Interviewer: The target is an anaerobic benzoate catabolism transcriptional regulator from Bacillota, possibly just one domain of it.

Its sequence is: MLDLYTMGERIRQAREDMGYTRETFSEMANITPRFCYDIESGKKGVSIDTLKNICEALNLSADHLLDLKPLDTDAYDYTIFHVLMEQCPNSYRDGLYRVMSAYVQSVSEALKKEGS

The starting minibinder, 90 residues long, is: SIEEIEKNFNETLEEFQQMIKDAKEKKASAEELEEVLESILDGAEKSLKEFGKALKKNKSKEMYKLGINFVKNALKLYLELVKEIEKAKQ

Computed backbone of the complex, before any changes:
Amino acid sequence: MLDLYTMGERIRQAREDMGYTRETFSEMANITPRFCYDIESGKKGVSIDTLKNICEALNLSADHLLDLKPLDTDAYDYTIFHVLMEQCPNSYRDGLYRVMSAYVQSVSEALKKEGS
Amino acid sequence: SIEEIEKNFNETLEEFQQMIKDAKEKKASAEELEEVLESILDGAEKSLKEFGKALKKNKSKEMYKLGINFVKNALKLYLELVKEIEKAKQ
């Protein structure tokens, strides 16, 4: 599960470092100032579209905002791969699937031989 | 071992980073960048096959996390290269 307090704090810090008010940043990220406040205080998470807009507005990479606390691996993996898919042009998404499929196949093969 | 797989993953990612850096420095064409992209995909698949062999011997949460972390970092480098390819196509 994503740590909303840490993510919100990083968004707030980056906004302030760029010198943006919440009003200006909210316009850039296509959110309301009220929602911006909720995000920065850790009260609400963001959709992948909103995360993309935030990263673009603050000139940040998604990994910077998603940097870590100990999370359940399954929940963490789901979130980060959704972010990567949103950033990838359609014509290159097959390459993302190819790498992810290689991981899944390697895990499946390891388990099948044990379980059979 | 876990340490051995982690070292191999880190070395592979460093190779990918160097391939991208070299291609950018020589101002590679979109076609040349696509060849680098295919090489990165092939290298990632090879590394994940070796990971699968190690995973069969050690199914710890640490081993699964190493695999997931490798996939995340490889995909980030993949997307960096895709950005360069689209830039070169202009």
């Amino acid at each position: 599960m994503l740590d909303l307090y840490t993510m919100g704090e990083r968004i707030r810090q980056a906004r302030e470092d760029m010198g943006y008010t919440r009003e200006t940043f909210s316009e850039m990220a296509n959110i309301t100032p009220r929602f911006c406040y909720d995000i920065e205080s850790g009260k609400k998470g963001v959709s992948i579209d909103t995360l993309k807009n935030i990263c673009e507005a603050l000139n940040l990479s998604a990994d910077h905002l998603l940097d870590l606390k100990p999370l359940d691996t399954d929940a963490y993996d789901y979130t980060i791969f959704h972010v990567l898919m949103e950033q990838c042009p359609n014509s290159y998404r097959d390459g993302l699937y190819r790498v992810m499929s290689a991981y899944v196949q390697s895990v499946s093969e390891a388990l099948k031989k044990e379980g059979s | 071992s876990i340490e051995e797989i982690e070292k191999n993953f880190n070395e592979t990612l460093e190779e990918f980073q160097q391939m991208i850096k070299d291609a950018k420095e020589k101002k590679a064409s979109a076609e040349e960048l696509e060849e680098v992209l295919e090489s990165i995909l092939d290298g990632a698949e090879k590394s994940l096959k070796e990971f699968g062999k190690a995973l069969k011997k050690n199914k710890s949460k640490e081993m699964y996390k190493l695999g997931i972390n490798f996939v995340k970092n490889a995909l980030k480098l993949y997307l960096e290269l895709v950005k360069e390819i689209e830039k070169a196509k202009q």

What is the site like?

Designer: It is mostly helical, running from the target's Tyr78 to Glu114, with many nonpolar and aromatic side chains and a few charged ones. The binder faces it with its second and third helices. None of these binders has been made or assayed, so structures and outcomes alike are predictions.

Interviewer: Each mutant is compared with the parent sequence, the best binder so far. What does glutamate in place of Asp42 do?

Designer: The predicted effect is neutral, so the parent sequence stays. On the second helix, Asp42 forms a salt bridge with the target's Arg98. Glutamate keeps the charge but only grazes that arginine, which suggests this bridge contributes little.

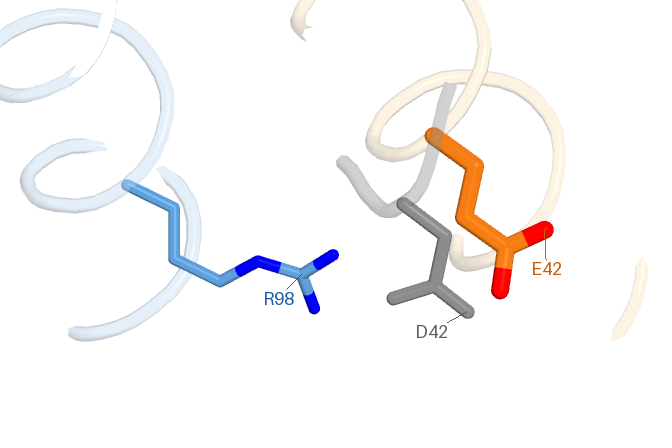
Glutamate in place of Asp42 is shown near target Arg98, with the old side chain gray, the new one orange and the target blue. Dashes in these pictures mark polar contacts in a single prediction; the description keeps to bonds found in a majority of the models.

Interviewer: And glutamate in place of Lys65, on the third helix?

Designer: It is predicted to be tolerated, without gain. Neither side chain has a lasting contact with the target, which probably explains why reversing the charge matters so little.

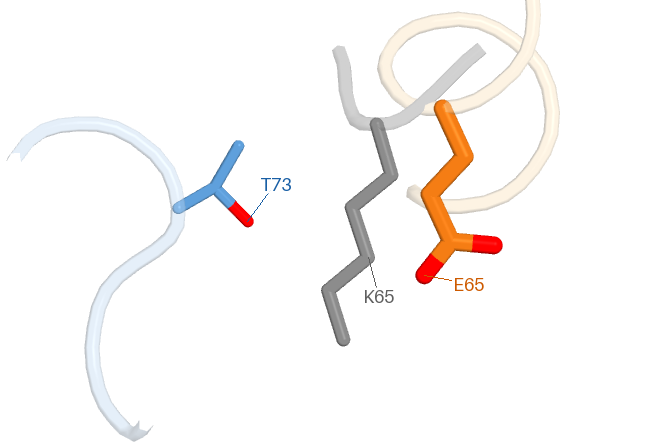
Glutamate in place of Lys65 is shown with target Thr73.

Interviewer: What about valine in place of Leu48, on the second helix?

Designer: The predicted effect is neutral. Like leucine, valine rests against the target's Ala102 and Tyr103 and makes a backbone hydrogen bond to Ser106. A few contacts elsewhere lapse, including the salt bridge from binder Asp42, but a smaller nonpolar group seems sufficient here.

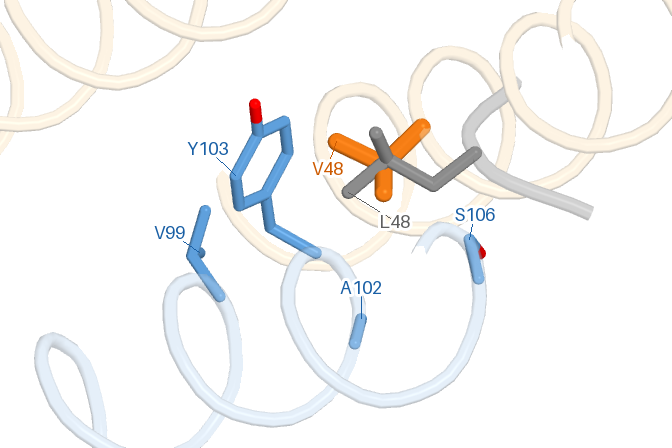
Valine in place of Leu48 is shown with target Val99, Ala102, Tyr103 and Ser106.

Interviewer: How does glutamate in place of Leu79 fare?

Designer: This replacement is predicted to be damaging and is dropped. From the third helix, leucine nestles against the target's Leu84, Cys88 and Leu96. Glutamate keeps Leu84 but trades the other two for Gln87. The likely cost is lost hydrophobic packing, along with a charge on a surface that cannot compensate for it.

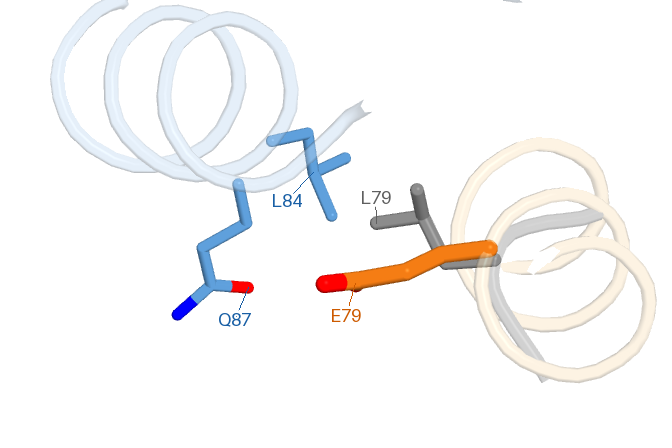
Glutamate in place of Leu79 is shown with target Leu84 and Gln87, with the old binder overlaid on the new pose.

Interviewer: And glutamate in place of Lys72, on the same helix?

Designer: That mutant is predicted to be tolerated. Lysine lies against the target's Ile80 and Phe81, while glutamate holds only Ile80. The contact with Phe81 from this position appears dispensable.

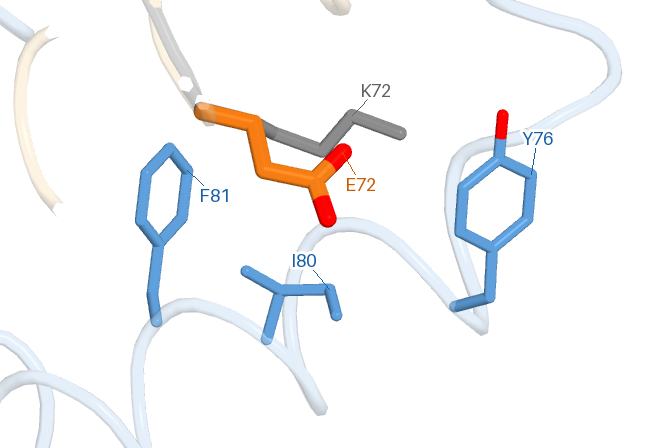
Glutamate in place of Lys72 is shown with target Tyr76, Ile80 and Phe81.

Interviewer: What happens with glycine in place of Leu37, on the second helix?

Designer: The predicted effect is neutral. Leucine's packing against target Tyr92 disappears, and the binder's Tyr78 also loses its packing and hydrogen bond there. Glycine tends to weaken helices too, and the contacts don't explain the absence of a penalty.

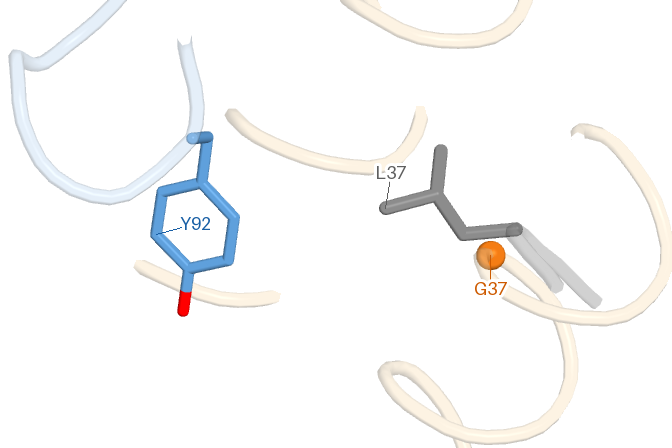
Glycine in place of Leu37 is shown with target Tyr92.

Interviewer: And valine in place of Lys89, at the end of the third helix?

Designer: It is predicted to be tolerated. Lysine donates a hydrogen bond to target Tyr92, whereas valine makes no persistent contact, and binder Glu86 parts from target Pro89. These interactions at the helix tip probably add little.

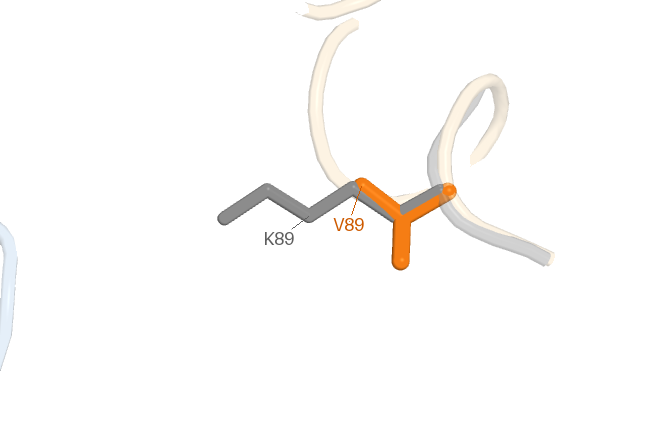
Valine in place of Lys89 is shown with the old binder overlaid on the new pose and no target residue near enough to draw.

Interviewer: What about histidine in place of Val82, about two turns back?

Designer: The predicted effect is strongly negative, and the mutant is discarded. Valine fits against the target's Pro89 and Tyr92. With histidine, the binder cannot be placed reliably, so its contacts are unknown. A larger, more polar ring may not fit this spot.

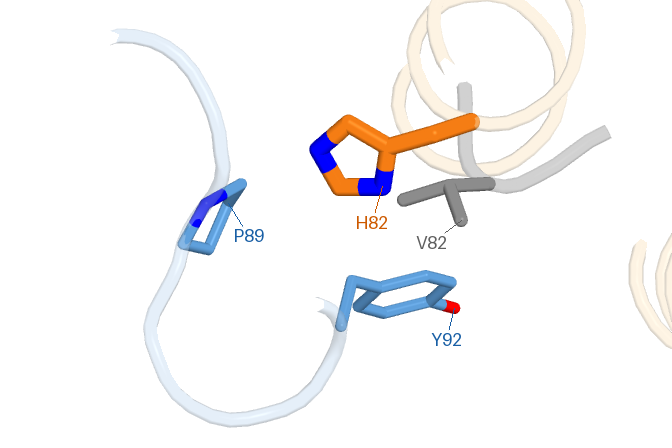
Histidine in place of Val82 is shown with target Pro89 and Tyr92.

Interviewer: Back on the second helix, what does tyrosine in place of Leu48 do?

Designer: It is predicted to be damaging, so leucine stays. Tyrosine still meets the target's Ala102 and Tyr103, but the backbone hydrogen bond to Ser106 goes, and binder Val71 loses target Val99. Since valine is tolerated at position 48, the ring's bulk may be nudging the helices apart.

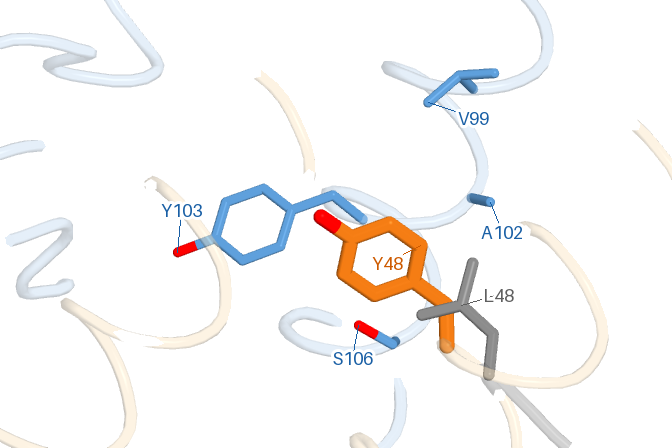
Tyrosine in place of Leu48 is shown with target Val99, Ala102, Tyr103 and Ser106.

Interviewer: And next door, histidine in place of Lys49?

Designer: Here the predicted effect is neutral. Both side chains merely brush the target's Ser106, so there seems little to gain or lose.

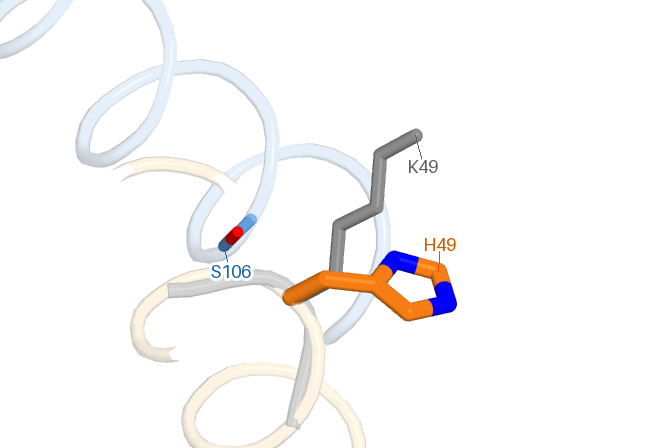
Histidine in place of Lys49 is shown with target Ser106.

Interviewer: Further along that helix, how does methionine in place of Leu55 fare?

Designer: This replacement is predicted to be tolerated. Leucine covers the target's Val107 and Ala110. Methionine retains only Val107, and binder Lys72 loses target Phe81. A flexible nonpolar chain apparently serves about as well.

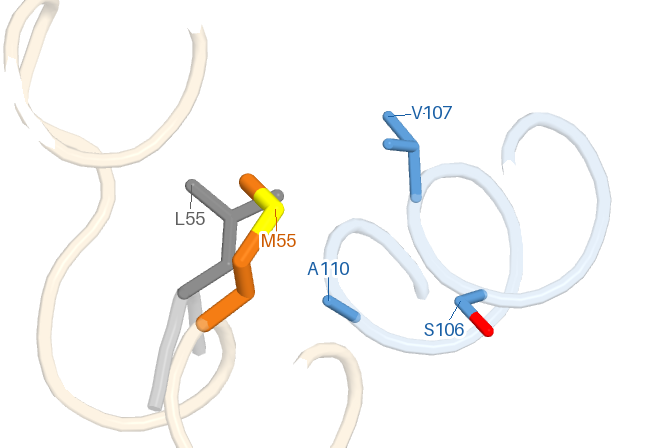
Methionine in place of Leu55 is shown with target Ser106, Val107 and Ala110.

Interviewer: What about leucine in place of Tyr78, on the binder's third helix?

Designer: The predicted effect is neutral. Tyrosine lies against the target's Tyr92, Gly95 and Leu96 and hydrogen bonds to the backbone of Tyr92. Leucine only skims target Leu96 and Val99. Why so much can be lost without cost is unclear from the contacts.

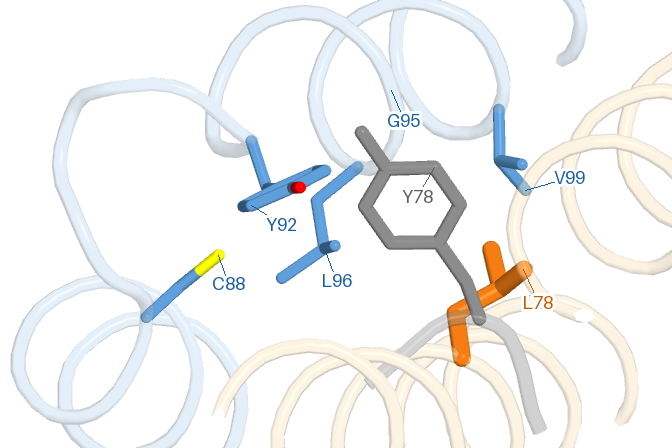
Leucine in place of binder Tyr78 is shown with target Cys88, Tyr92, Gly95, Leu96 and Val99.

Interviewer: And glutamine in place of Glu45, on the second helix?

Designer: It is predicted to be tolerated, and the starting design remains the parent sequence. The salt bridge to target Arg98 becomes a hydrogen bond while the packing persists, so a neutral group of similar shape seems enough.

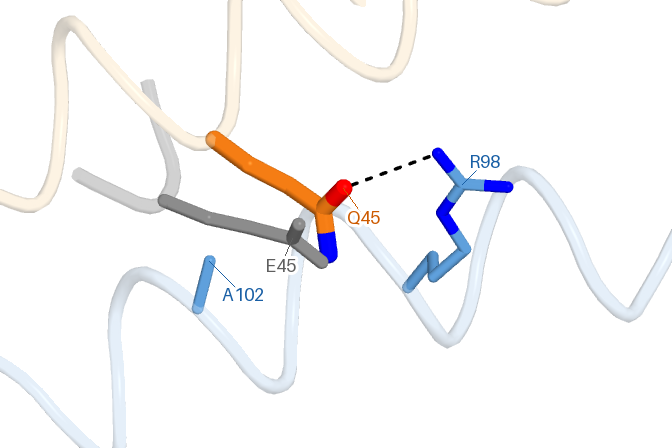
Glutamine in place of Glu45 is shown with target Arg98 and Ala102.

Interviewer: What does leucine in place of Ile68, on the third helix, do?

Designer: The predicted effect is positive, and this mutant becomes the parent sequence. Isoleucine touches the target's Asp77 and Tyr103. Leucine gives up Asp77, keeps Tyr103 and reaches the target's Pro70, Tyr76 and Tyr78, with a backbone hydrogen bond to Tyr76. Binder Asn69 also gains a hydrogen bond to target Tyr76, and binder Tyr64 a backbone one to target Tyr103. Branching farther from the backbone may let the side chain settle better among these rings.

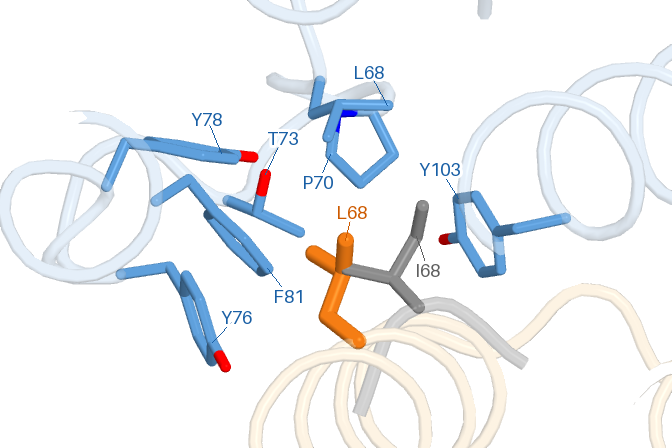
Leucine in place of Ile68 is shown with target residues including Pro70, Tyr76, Tyr78, Phe81 and Tyr103.

Interviewer: With that carried forward, what about methionine in place of Glu38?

Designer: Its predicted effect is neutral, so glutamate stays. This second-helix residue forms a salt bridge with target Arg98, which methionine hardly reaches. Neighbouring acidic residues on the binder may cover the loss.

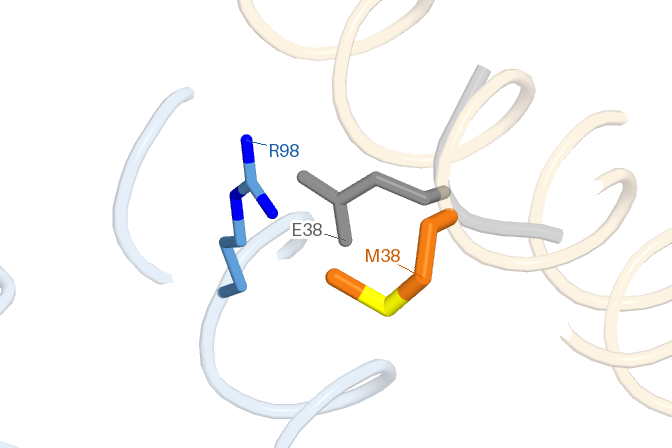
Methionine in place of Glu38 is shown with target Arg98.

Interviewer: And valine in place of Gly67, on the third helix?

Designer: That is predicted to be severely damaging, and it is not kept. Glycine scarcely meets the target's Tyr103, while valine presses against it. Meanwhile the binder's Phe51, Lys56 and Lys59 lose the target's Tyr103, Ala110 and Leu111, respectively. The added side chain probably acts as a wedge where glycine allows a close approach.

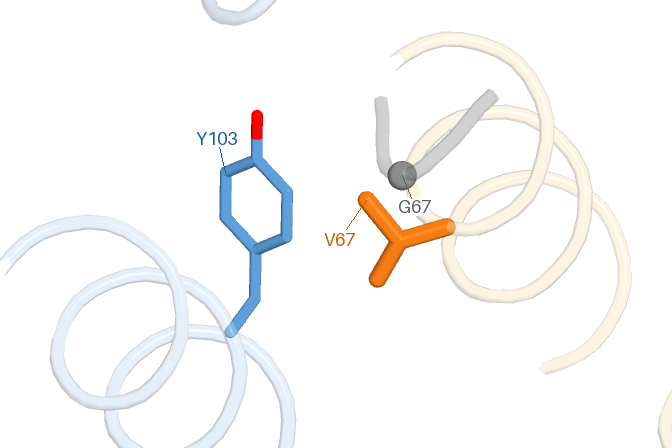
Valine in place of Gly67 is shown with target Tyr103.

Interviewer: How does tryptophan in place of Leu75 fare?

Designer: It is predicted to be advantageous and joins the parent sequence. Midway along the third helix, leucine sits among the target's Phe81, Leu84, Leu96, Val99 and Met100. Tryptophan keeps them all, adds Met85 and hydrogen bonds to the backbone of Leu96. Binder Val71 gains target Met100, though binder Lys76 and Glu86 lose target Ile80 and Pro89, respectively. The indole likely fills spare room in a hydrophobic pocket while offering a donor that leucine lacks.

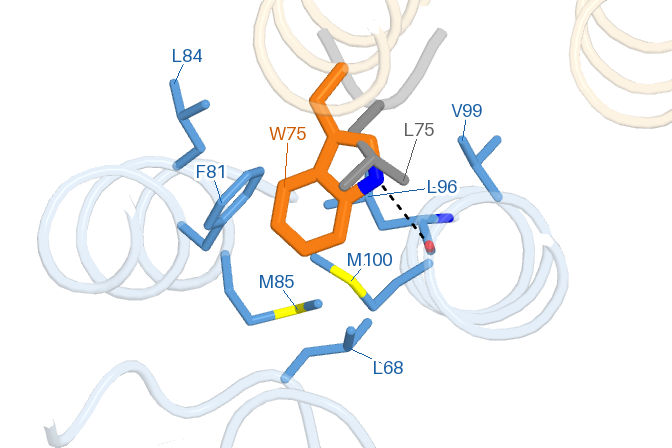
Tryptophan in place of Leu75 is shown with target residues including Phe81, Leu84, Met85, Leu96, Val99 and Met100.

Interviewer: Which design comes out best overall?

Designer: The one with leucine in place of Ile68 and tryptophan in place of Leu75. Their combined predicted effect is strongly positive relative to the start, and the interface is modelled with confidence. Here binder Leu68 lies against the target's Tyr78, Phe81 and Tyr103, so its earlier contacts with target Tyr76 may not be essential.

The sequence is: SIEEIEKNFNETLEEFQQMIKDAKEKKASAEELEEVLESILDGAEKSLKEFGKALKKNKSKEMYKLGLNFVKNAWKLYLELVKEIEKAKQ

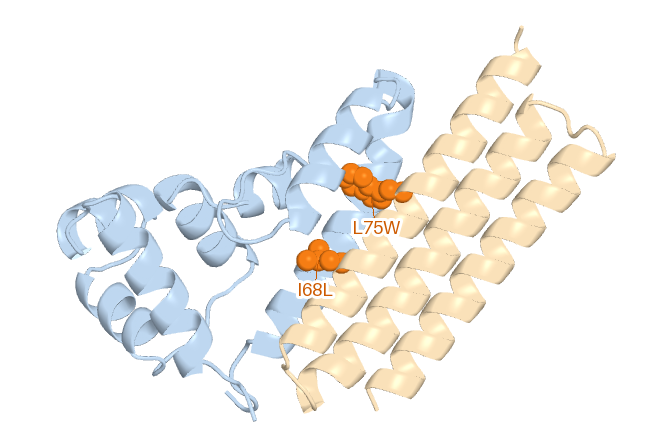
The whole complex shows the target in pale blue, the binder in pale orange, and the binder's changed side chains, Leu68 and Trp75, as orange spheres.

Interviewer: So what does this target want from a binder?

Designer: The predictions favor a closely fitted nonpolar face. On the binder, that means tryptophan at 75 for the pocket around target Leu96 and Met100, leucine at 68 beside target Tyr103, and a hydrophobic residue at 79. They favor glycine at 67, compact valine at 82 and a modest aliphatic side chain at 48.

Salt bridges to target Arg98 and several contacts with target Tyr92 appear individually expendable, though that says nothing about removing them all. What the predictions disfavor is a negative charge at 79, a larger polar ring at 82, and extra bulk at 48 or 67.